The target is the YbjN domain-containing protein from the Terrabacteria group.

Target sequence: MGHIAETAENFFLEDGWPLIRTDNPLVLRTSFEGKNGLFSCIAQAREEQEQFVFYSIFPVSTPMDKLNQVVEFITRANYGLIIGNFEVDLTDGEIRFKTSVDLEGGAEAMLPLIRNVIYANVLIMDRYFSGLLRVMYGGISPEEAVQEIEGSS

Starting minibinder sequence: KREYTPEEIDEIVEWAKKTLEFAEKQVPFTEEARDPFLAHLLKKNYPDLSDETLQEILKRLGVDKL

The predicted pose of the binder on its target:
Amino acid sequence: MGHIAETAENFFLEDGWPLIRTDNPLVLRTSFEGKNGLFSCIAQAREEQEQFVFYSIFPVSTPMDKLNQVVEFITRANYGLIIGNFEVDLTDGEIRFKTSVDLEGGAEAMLPLIRNVIYANVLIMDRYFSGLLRVMYGGISPEEAVQEIEGSS
Amino acid sequence: KREYTPEEIDEIVEWAKKTLEFAEKQVPFTEEARDPFLAHLLKKNYPDLSDETLQEILKRLGVDKL
């Protein structure tokens, strides 16, 4: 197990996240309960590349008849984001938010860098969570959904 | 397909109820939309459920037709 994976694991344990190890010691699973939703997360340590990657995963796949609206939603949301981006898998409609950090030359700051991209990730997924649900199930346009999130909060 | 213990099934039901509570605060589900939402939620997050166990969980969540 490498230094990045160990740092992430220790963060999850110390910060009280449920930690689920996988068959790959470089990949950890957890979950986050936000204000708007409960969603699973994946942490990936890329030890040779000196990178850390974090995903939060939307709990339902996009209905096929809403895929174009979700593509528009995440395109609009992504445009203004500084850290990370939404992705949708066009084959099954899975939505995730991805953050990552390059840890080359930052060994002493590794824990804060990892912590910050984990929290930026889950807080952004939580912020947009309502808009994604409302586009998929609530009949709101993607433009209106993103505007309500970005214009009022 | 994986077999789940009764305790694990209880946990899945409670998790699904909690997730639905979050969604219902944000989307006024019609009855016609609520049941498919629950089915999609379970199939995505527990793809290893047998058809029988999936139907049992859906019944406990109040889903009559799927």
């Amino acid at each position: 197990m490498g230094h990045i994976a160990e740092t992430a694991e220790n963060f999850f344990l110390e910060d009280g996240w449920p930690l689920i190890r996988t068959d790959n010691p470089l990949v950890l699973r957890t979950s986050f309960e936000g204000k708007n939703g409960l969603f699973s997360c994946i942490a990936q340590a890329r030890e040779e590349q000196e990178q850390f990657v974090f995903y939060s995963i939307f709990p339902v796949s996009t209905p096929m008849d809403k895929l174009n609206q979700v593509v528009e939603f995440i395109t609009r949301a992504n445009y203004g984001l500084i850290i990370g981006n939404f992705e949708v898998d066009l084959t099954d409609g899975e939505i995730r938010f991805k953050t990552s950090v390059d840890l080359e030359g930052g060994a002493e700051a590794m824990l804060p860098l990892i912590r910050n991209v984990i929290y930026a990730n889950v807080l952004i997924m939580d912020r947009y969570f309502s808009g994604l649900l409302r586009v998929m199930y609530g009949g709101i346009s993607p433009e209106e959904a993103v505007q309500e999130i970005e214009g009022s909060s | 397909k994986r077999e789940y213990t009764p305790e694990e099934i209880d946990e899945i039901v409670e998790w699904a109820k909690k997730t639905l509570e979050f969604a219902e605060k944000q989307v006024p589900f019609t009855e016609e939309a609520r049941d498919p939402f629950l089915a999609h939620l379970l199939k995505k997050n527990y793809p290893d459920l047998s058809d029988e166990t999936l139907q049992e969980i859906l019944k406990r969540l109040g889903v009559d037709k799927l």

All structures and binding outcomes described here come from computation, and none has been measured.

The first mutant of the binder is Ala23Thr+Val27Ser. Ala23, in helix 1, grazes target Leu133, while Val27, in the following loop, rests against target Leu133, Arg134 and Tyr137. The predicted effect is strongly negative, and the starting design remains the current lead. The mutant cannot be placed reliably on the target, possibly because a small, polar serine covers this patch less well than valine.

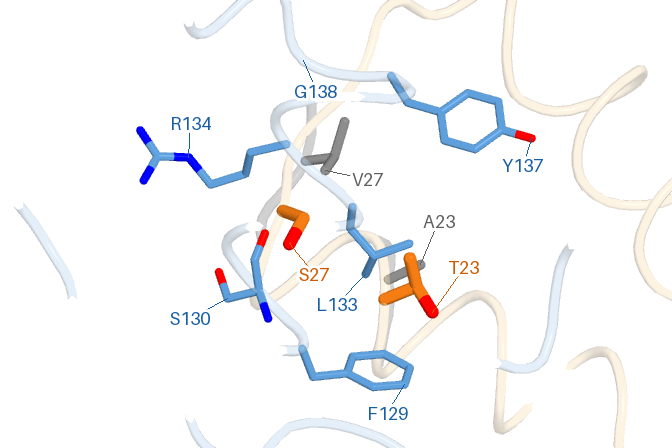
Val27Ser and Ala23Thr, laid onto the earlier pose, with old side chains gray, new ones orange, and target residues including Leu133, Arg134 and Tyr137 blue. Throughout, dashed lines are the polar contacts of just the one model drawn; a bond that most other predictions lack is treated as absent in the text.

Gln26Lys+Lys44Asn alters both helices. Gln26, in helix 1, hydrogen-bonds to the target's Asn36 backbone and Ser130 and lies against Leu133. Lys44, in helix 2, contacts target Pro59 and Val60 and forms a salt bridge with Glu94. This mutant is a much poorer predicted binder. No dependable complex emerges, which may reflect the loss of polar links at two sites.

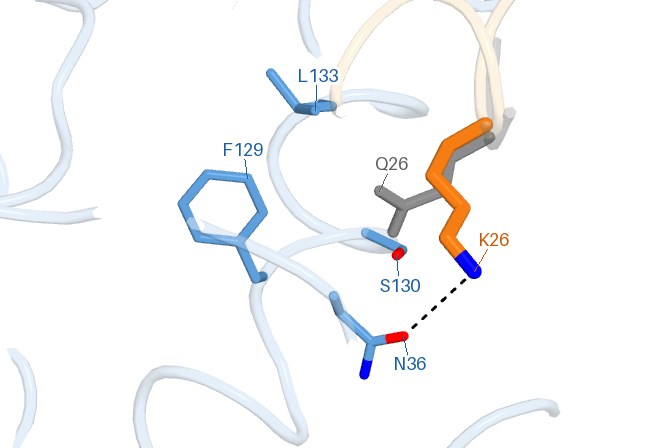
Gln26Lys beside target Asn36, Ser130 and Leu133.

Lys18Leu+Gln26Met replaces the same glutamine along with Lys18, which forms a salt bridge from helix 1 to target Glu33. The pair is predicted to be very harmful, and the binding position becomes uncertain. A plausible cause is that these nonpolar side chains can reproduce neither the charge pair nor the glutamine's hydrogen bonds.

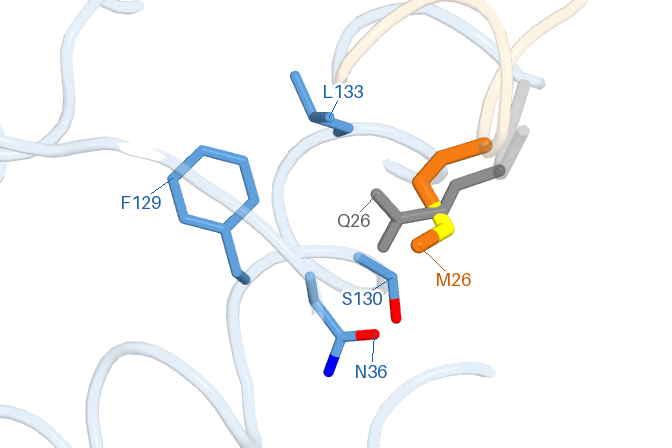
Gln26Met with target Asn36, Ser130 and Leu133.

In His40Ser+Asp64Lys, the original histidine of helix 2 only brushes target Val60 and Tyr137, and Asp64, near the binder's C terminus, has no lasting target contact. The predicted effect is positive, and this mutant becomes the current lead. Ser40 settles against target Val60, while Lys64 finds no steady partner. The smaller residue may fit better here, although the distant charge reversal could also contribute.

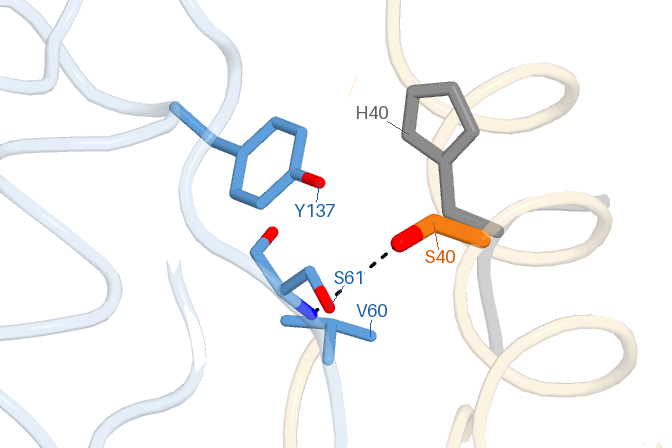
His40Ser near target Val60, Ser61 and Tyr137.

Thr19Val+Ala23Glu+Phe29Ile changes helix 1 and the loop after it. Thr19 contacts target Pro59, Ala23 lightly touches target Leu133, and Phe29 leans on target Tyr137. The modelled interaction gets much weaker, with no trustworthy pose. Placing a charge near leucine or removing the aromatic partner of the tyrosine could each be responsible.

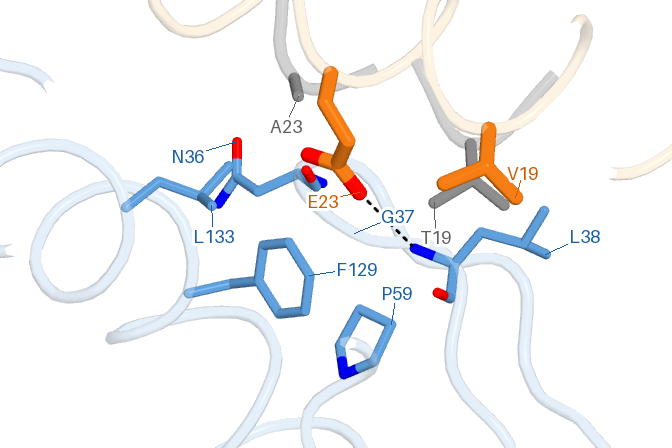
Ala23Glu and Thr19Val among target residues including Leu38, Pro59 and Leu133.

Next comes Phe22Glu+Phe29Glu+Ala33Tyr. Phe22, in helix 1, lies across target Glu33 and Lys35 through Leu38. Phe29 contacts target Tyr137, which Ala33 of binder helix 2 scarcely reaches. The result is a far poorer predicted binder. Tyr33 does meet target Tyr137, but Glu22 only skims target Lys35, Glu29 has no stable contact, and Thr19 leaves target Pro59. Glutamates apparently cannot replace the broad packing surfaces of the two rings.

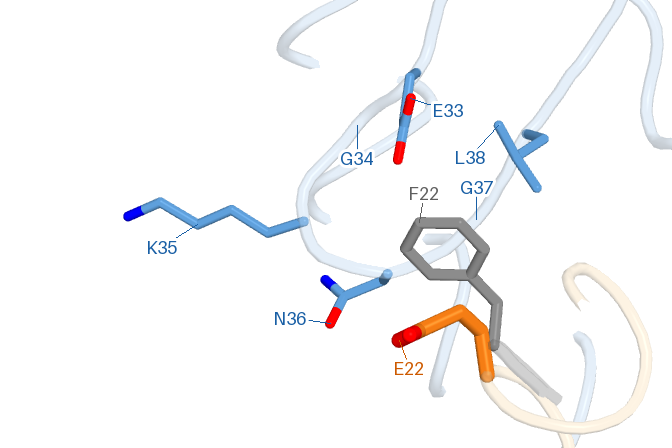
Phe22Glu alongside target Glu33 through Leu38.

Lys18Tyr+Phe22Arg+Asn45Val replaces the lysine paired with target Glu33 and touching Leu38, the ring covering the target's Lys35 loop, and a helix 2 asparagine bonded to the backbone of target Pro59. The predicted effect is negative. Arg22 takes over the salt bridge, bonds to the backbone of target Gly34 and contacts Gly37, while Tyr18 hardly reaches target Glu33. Val45 touches target Pro59 without a hydrogen bond, and Thr19 loses that proline. The new polar links seem not to repay what is lost.

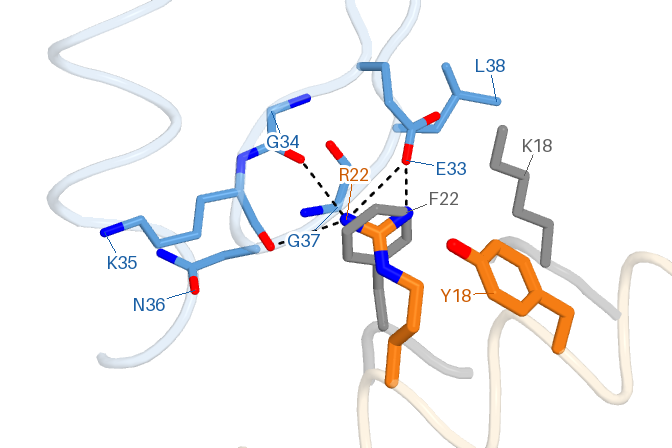
Phe22Arg and Lys18Tyr with target Glu33 through Leu38.

Gln26Asn+Ser40Asp shortens the amide spanning target Asn36 and Ser130 and replaces the serine beside target Val60. The modelled interaction becomes far weaker. Asn26 keeps target Ser130 and Leu133 but loses Asn36, Asp40 bonds to the backbone of target Ser61 instead of contacting Val60, and Phe22 loses target Lys35. Asparagine may be too short to join the target's loop and helix.

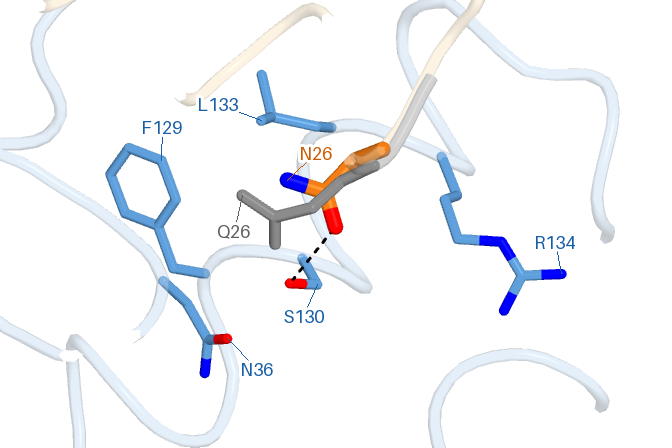
Gln26Asn near target Asn36, Ser130 and Leu133.

Lys18Arg+Phe29Tyr+Leu41Tyr enlarges three side chains. Lys18 engages target Glu33 and Leu38, Phe29 meets target Tyr137, and Leu41, in helix 2, covers target Pro59 and Val60. The combination is predicted to be harmful. Arg18 and Tyr29 keep the same partners, but Tyr41 retains only target Pro59, and Phe22 parts from target Lys35. Leucine's shape may suit this site better than a flat ring.

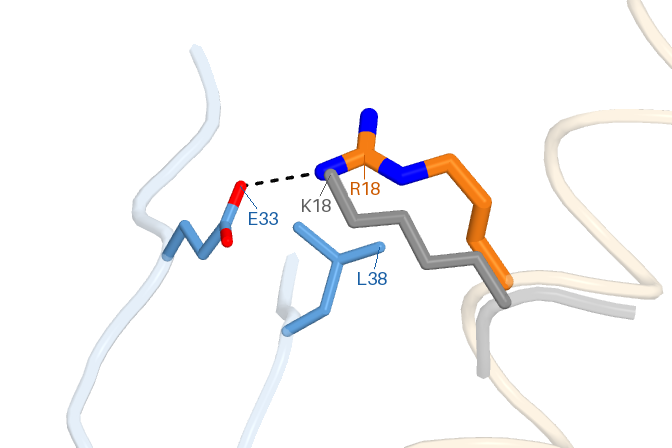
Lys18Arg with target Glu33 and Leu38.

Glu3Asn+Pro36Glu involves binder residues in the N-terminal loop and helix 2, neither in steady contact with the target. This mutant is a better predicted binder and becomes the current lead, retaining Ser40 and Lys64. The new residues also lack steady partners, so contacts do not explain the gain. Removing a proline might favor the helix, but that is conjecture.

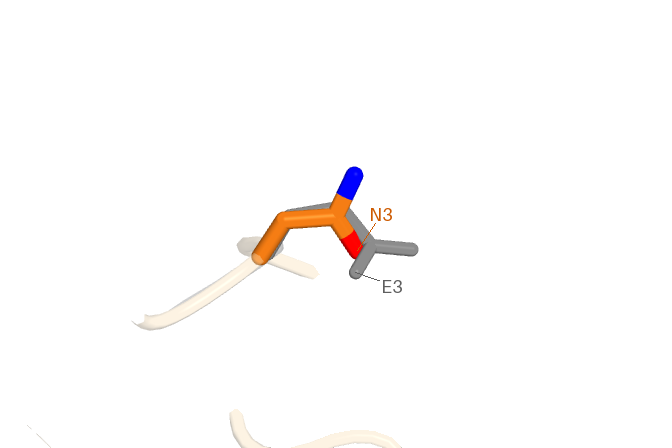
Glu3Asn, with no target residue close enough to draw.

Phe22Tyr+Phe37Leu+Lys44Arg acts on the ring over the target's Lys35 loop, the helix 2 ring contacting target Val60 and Tyr137, and the lysine paired with target Glu94. The predicted effect is sharply negative. Tyr22 gains a hydrogen bond to target Glu33 but loses Leu38, and Leu37 keeps both partners. Arg44 links to target Ser61, Asp92 and Glu94 but leaves Pro59 and Val60, and binder Ser40 also loses that valine. Added polar bonds appear to be a poor trade for nonpolar packing.

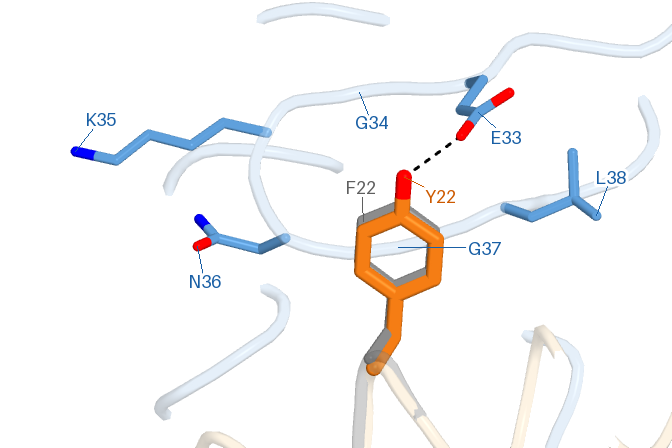
Phe22Tyr beside target Glu33 through Leu38.

With Phe29Tyr+Leu41Gln, the residues replaced are those resting on target Tyr137 and on target Pro59 and Val60, respectively. The modelled interaction weakens greatly, leaving no credible arrangement of the complex. A polar amide probably suits proline and valine poorly, although Tyr29, also present in an earlier unfavorable mutant, may share the blame.

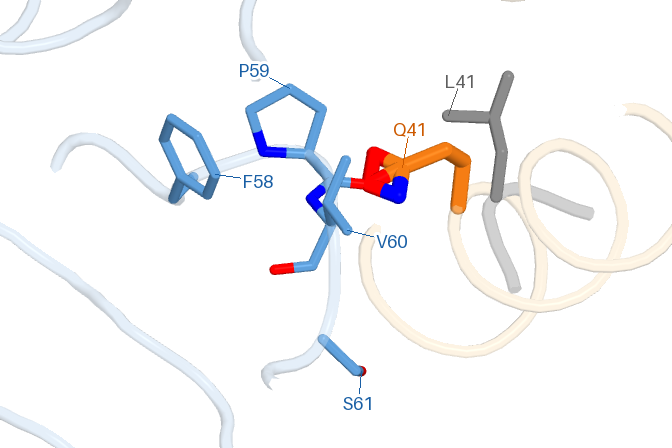
Leu41Gln with target Phe58, Pro59, Val60 and Ser61.

In Thr19Ser+Phe22Met+Pro28Asp, the threonine contacts target Pro59, the phenylalanine covers target Glu33 and Lys35 through Leu38, and the loop proline has no steady partner. The set is predicted to be helpful, and all three substitutions join the current lead. Met22 lies along target Asn36, Gly37 and Leu38, Ser19 grazes that leucine, and Asp28 makes no lasting contact. Phe37 gains target Leu133 as Ala23 loses it, and Lys44 loses target Pro59. Flexible methionine may let the binder settle differently, but no single substitution can be credited.

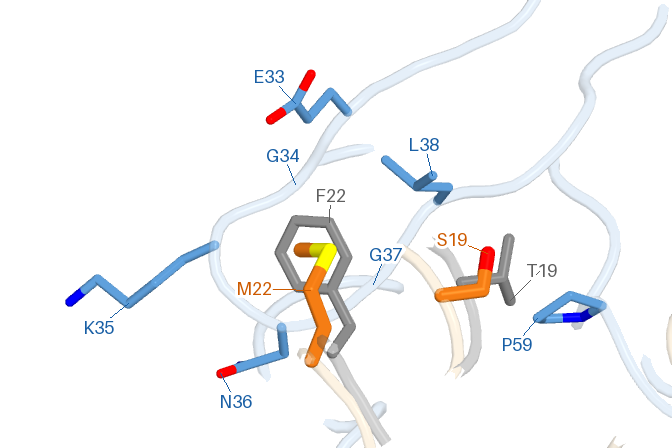
Phe22Met and Thr19Ser with target Glu33 through Leu38 and Pro59.

Ser19Ile+Gln26Trp+Lys44Tyr puts bulkier residues in place of the serine near target Leu38, the glutamine bonded to target Asn36 and Ser130, and the lysine on target Val60 and Glu94. It is a poorer predicted binder. Ile19 contacts target Leu38 as Met22 loses it. Trp26 lies against target Ser130 and Arg134 without hydrogen bonds, and Tyr44 covers target Ile57, Pro59 and Val60 while hydrogen-bonding to Glu94. Ala23 regains target Leu133, but binder Ser40 loses a bond to the backbone of target Ser61. Extra packing seems not to offset the lost salt bridge and hydrogen bonds.

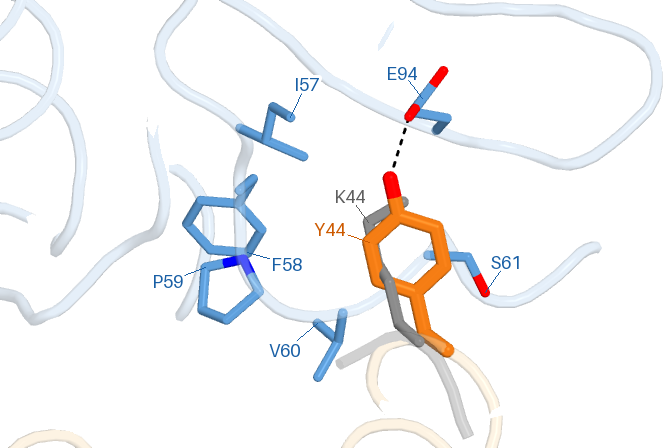
Lys44Tyr near target Ile57, Pro59, Val60 and Glu94.

Ser19Ala+Met22Ile+Phe37Glu changes two residues facing target Leu38 and the ring that spans target Val60, Leu133 and Tyr137. These substitutions are predicted to be highly harmful, and the binder has no well-defined placement. A carboxylate in that hydrophobic patch is a likely cause, though branched isoleucine may also fit differently from methionine.

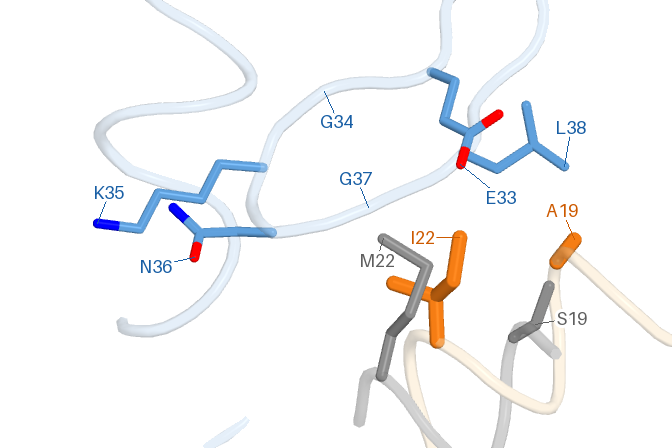
Met22Ile and Ser19Ala alongside target Glu33 through Leu38.

Met22His+Gln26Tyr+Phe29His replaces the methionine on target Asn36 through Leu38, the glutamine bridging target Asn36 and Ser130, and the ring on target Tyr137. The predicted effect is negative and large. Without a reliable complex, the cause is uncertain: histidines may be too polar for these sites, and tyrosine may not match glutamine's bonding geometry.

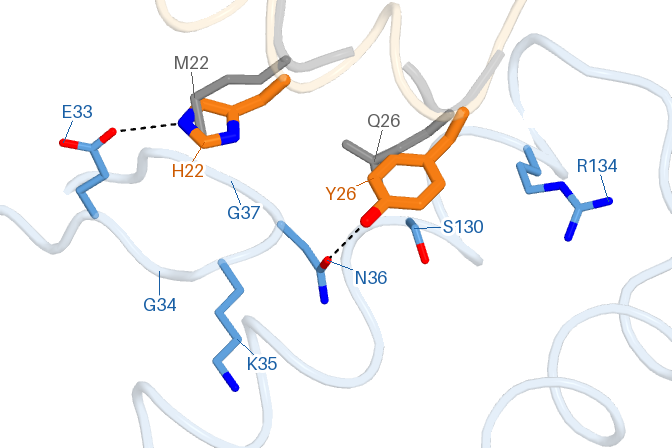
Met22His and Gln26Tyr with target residues including Asn36, Gly37, Ser130 and Arg134.

Lys18Arg+Phe37Gln+Leu41Met alters the partner of target Glu33 and the two helix 2 residues that together cover target Pro59, Val60, Leu133 and Tyr137. The modelled interaction gets weaker. Arg18 preserves the salt bridge. Gln37 keeps target Val60 and hydrogen-bonds to Tyr137 and the Ser61 backbone but loses Leu133, while Met41 holds only target Pro59. Binder Trp15 gains target Ser31, Leu38 and Phe39, whereas binder Gln26 and Ser40 lose packing. Thinner coverage around target Val60 and Leu133 probably outweighs the gains.

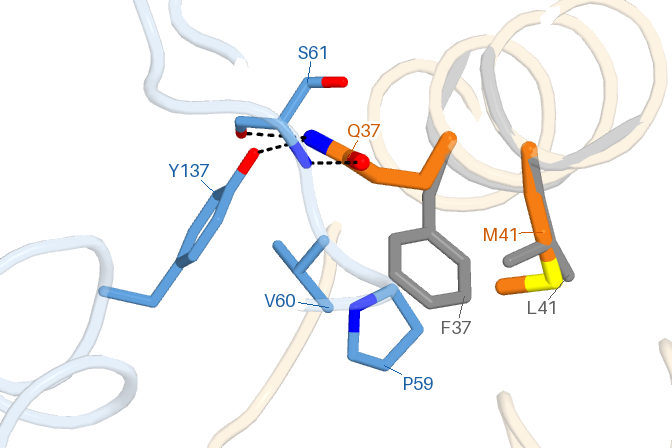
Phe37Gln and Leu41Met, with the old binder laid onto the new pose, near target Pro59, Val60, Ser61 and Tyr137.

Phe37Thr+Leu41Phe shrinks the residue on target Val60, Leu133 and Tyr137 and enlarges the one on target Pro59 and Val60. This is a much poorer predicted binder, and its pose shifts. Thr37 hydrogen-bonds to target Ser61, Phe41 moves to target Ser40 and Ile57, and binder Trp15 gains target Leu38 through Ser40. Met22 and Gln26 stop packing against target Asn36, and Gln26 against Ser130 too. The original pair likely helps hold the binder in register.

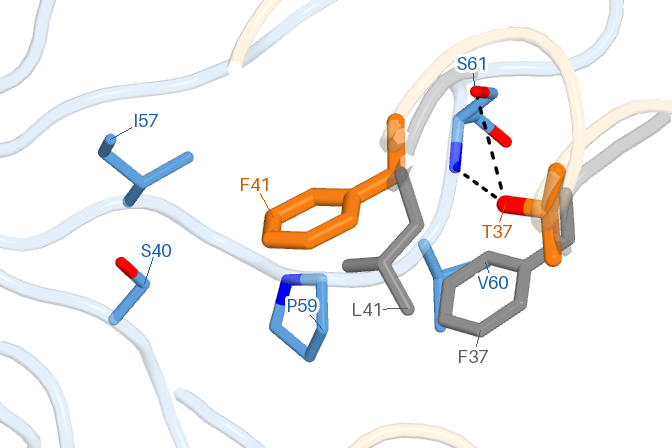
Phe37Thr and Leu41Phe, with the old binder laid onto the new pose, near target Ser40, Ile57, Pro59, Val60 and Ser61.

The best design overall carries Glu3Asn+Thr19Ser+Phe22Met+Pro28Asp+Pro36Glu+His40Ser+Asp64Lys. It is a far better predicted binder than the starting design, and its interface is modelled with confidence.

Final sequence: KRNYTPEEIDEIVEWAKKSLEMAEKQVDFTEEARDEFLASLLKKNYPDLSDETLQEILKRLGVKKL

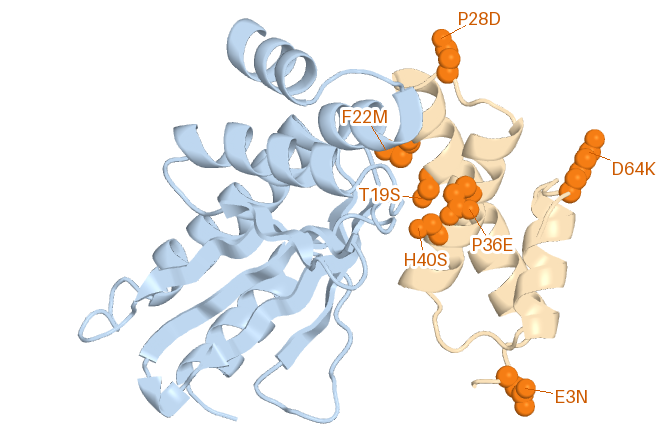
The final complex, with the target pale blue, the binder pale orange, and side chains that differ from the start as orange spheres.

The predictions favor a binder with a hydrophobic center: Val27 and Phe29 against the target helix bearing Tyr137, Phe37 spanning target Val60, Leu133 and Tyr137, and Leu41 over target Pro59 and Val60. At binder position 22, methionine or phenylalanine suits target Asn36 through Leu38, with methionine in the best design. The favored polar links are Gln26 to the target's Asn36 backbone and Ser130, Lys18 and Lys44 to target Glu33 and Glu94, and a small Ser40 and Asn45 to the target backbone at Ser61 and Pro59, respectively.

The predictions disfavor charged or polar replacements at binder positions 22, 27, 29, 37 and 41, reshaping the Phe37 and Leu41 pair, and exchanging Gln26 or Lys44, even for residues that add contacts. Because every mutant combines substitutions, these preferences for individual positions remain inferences.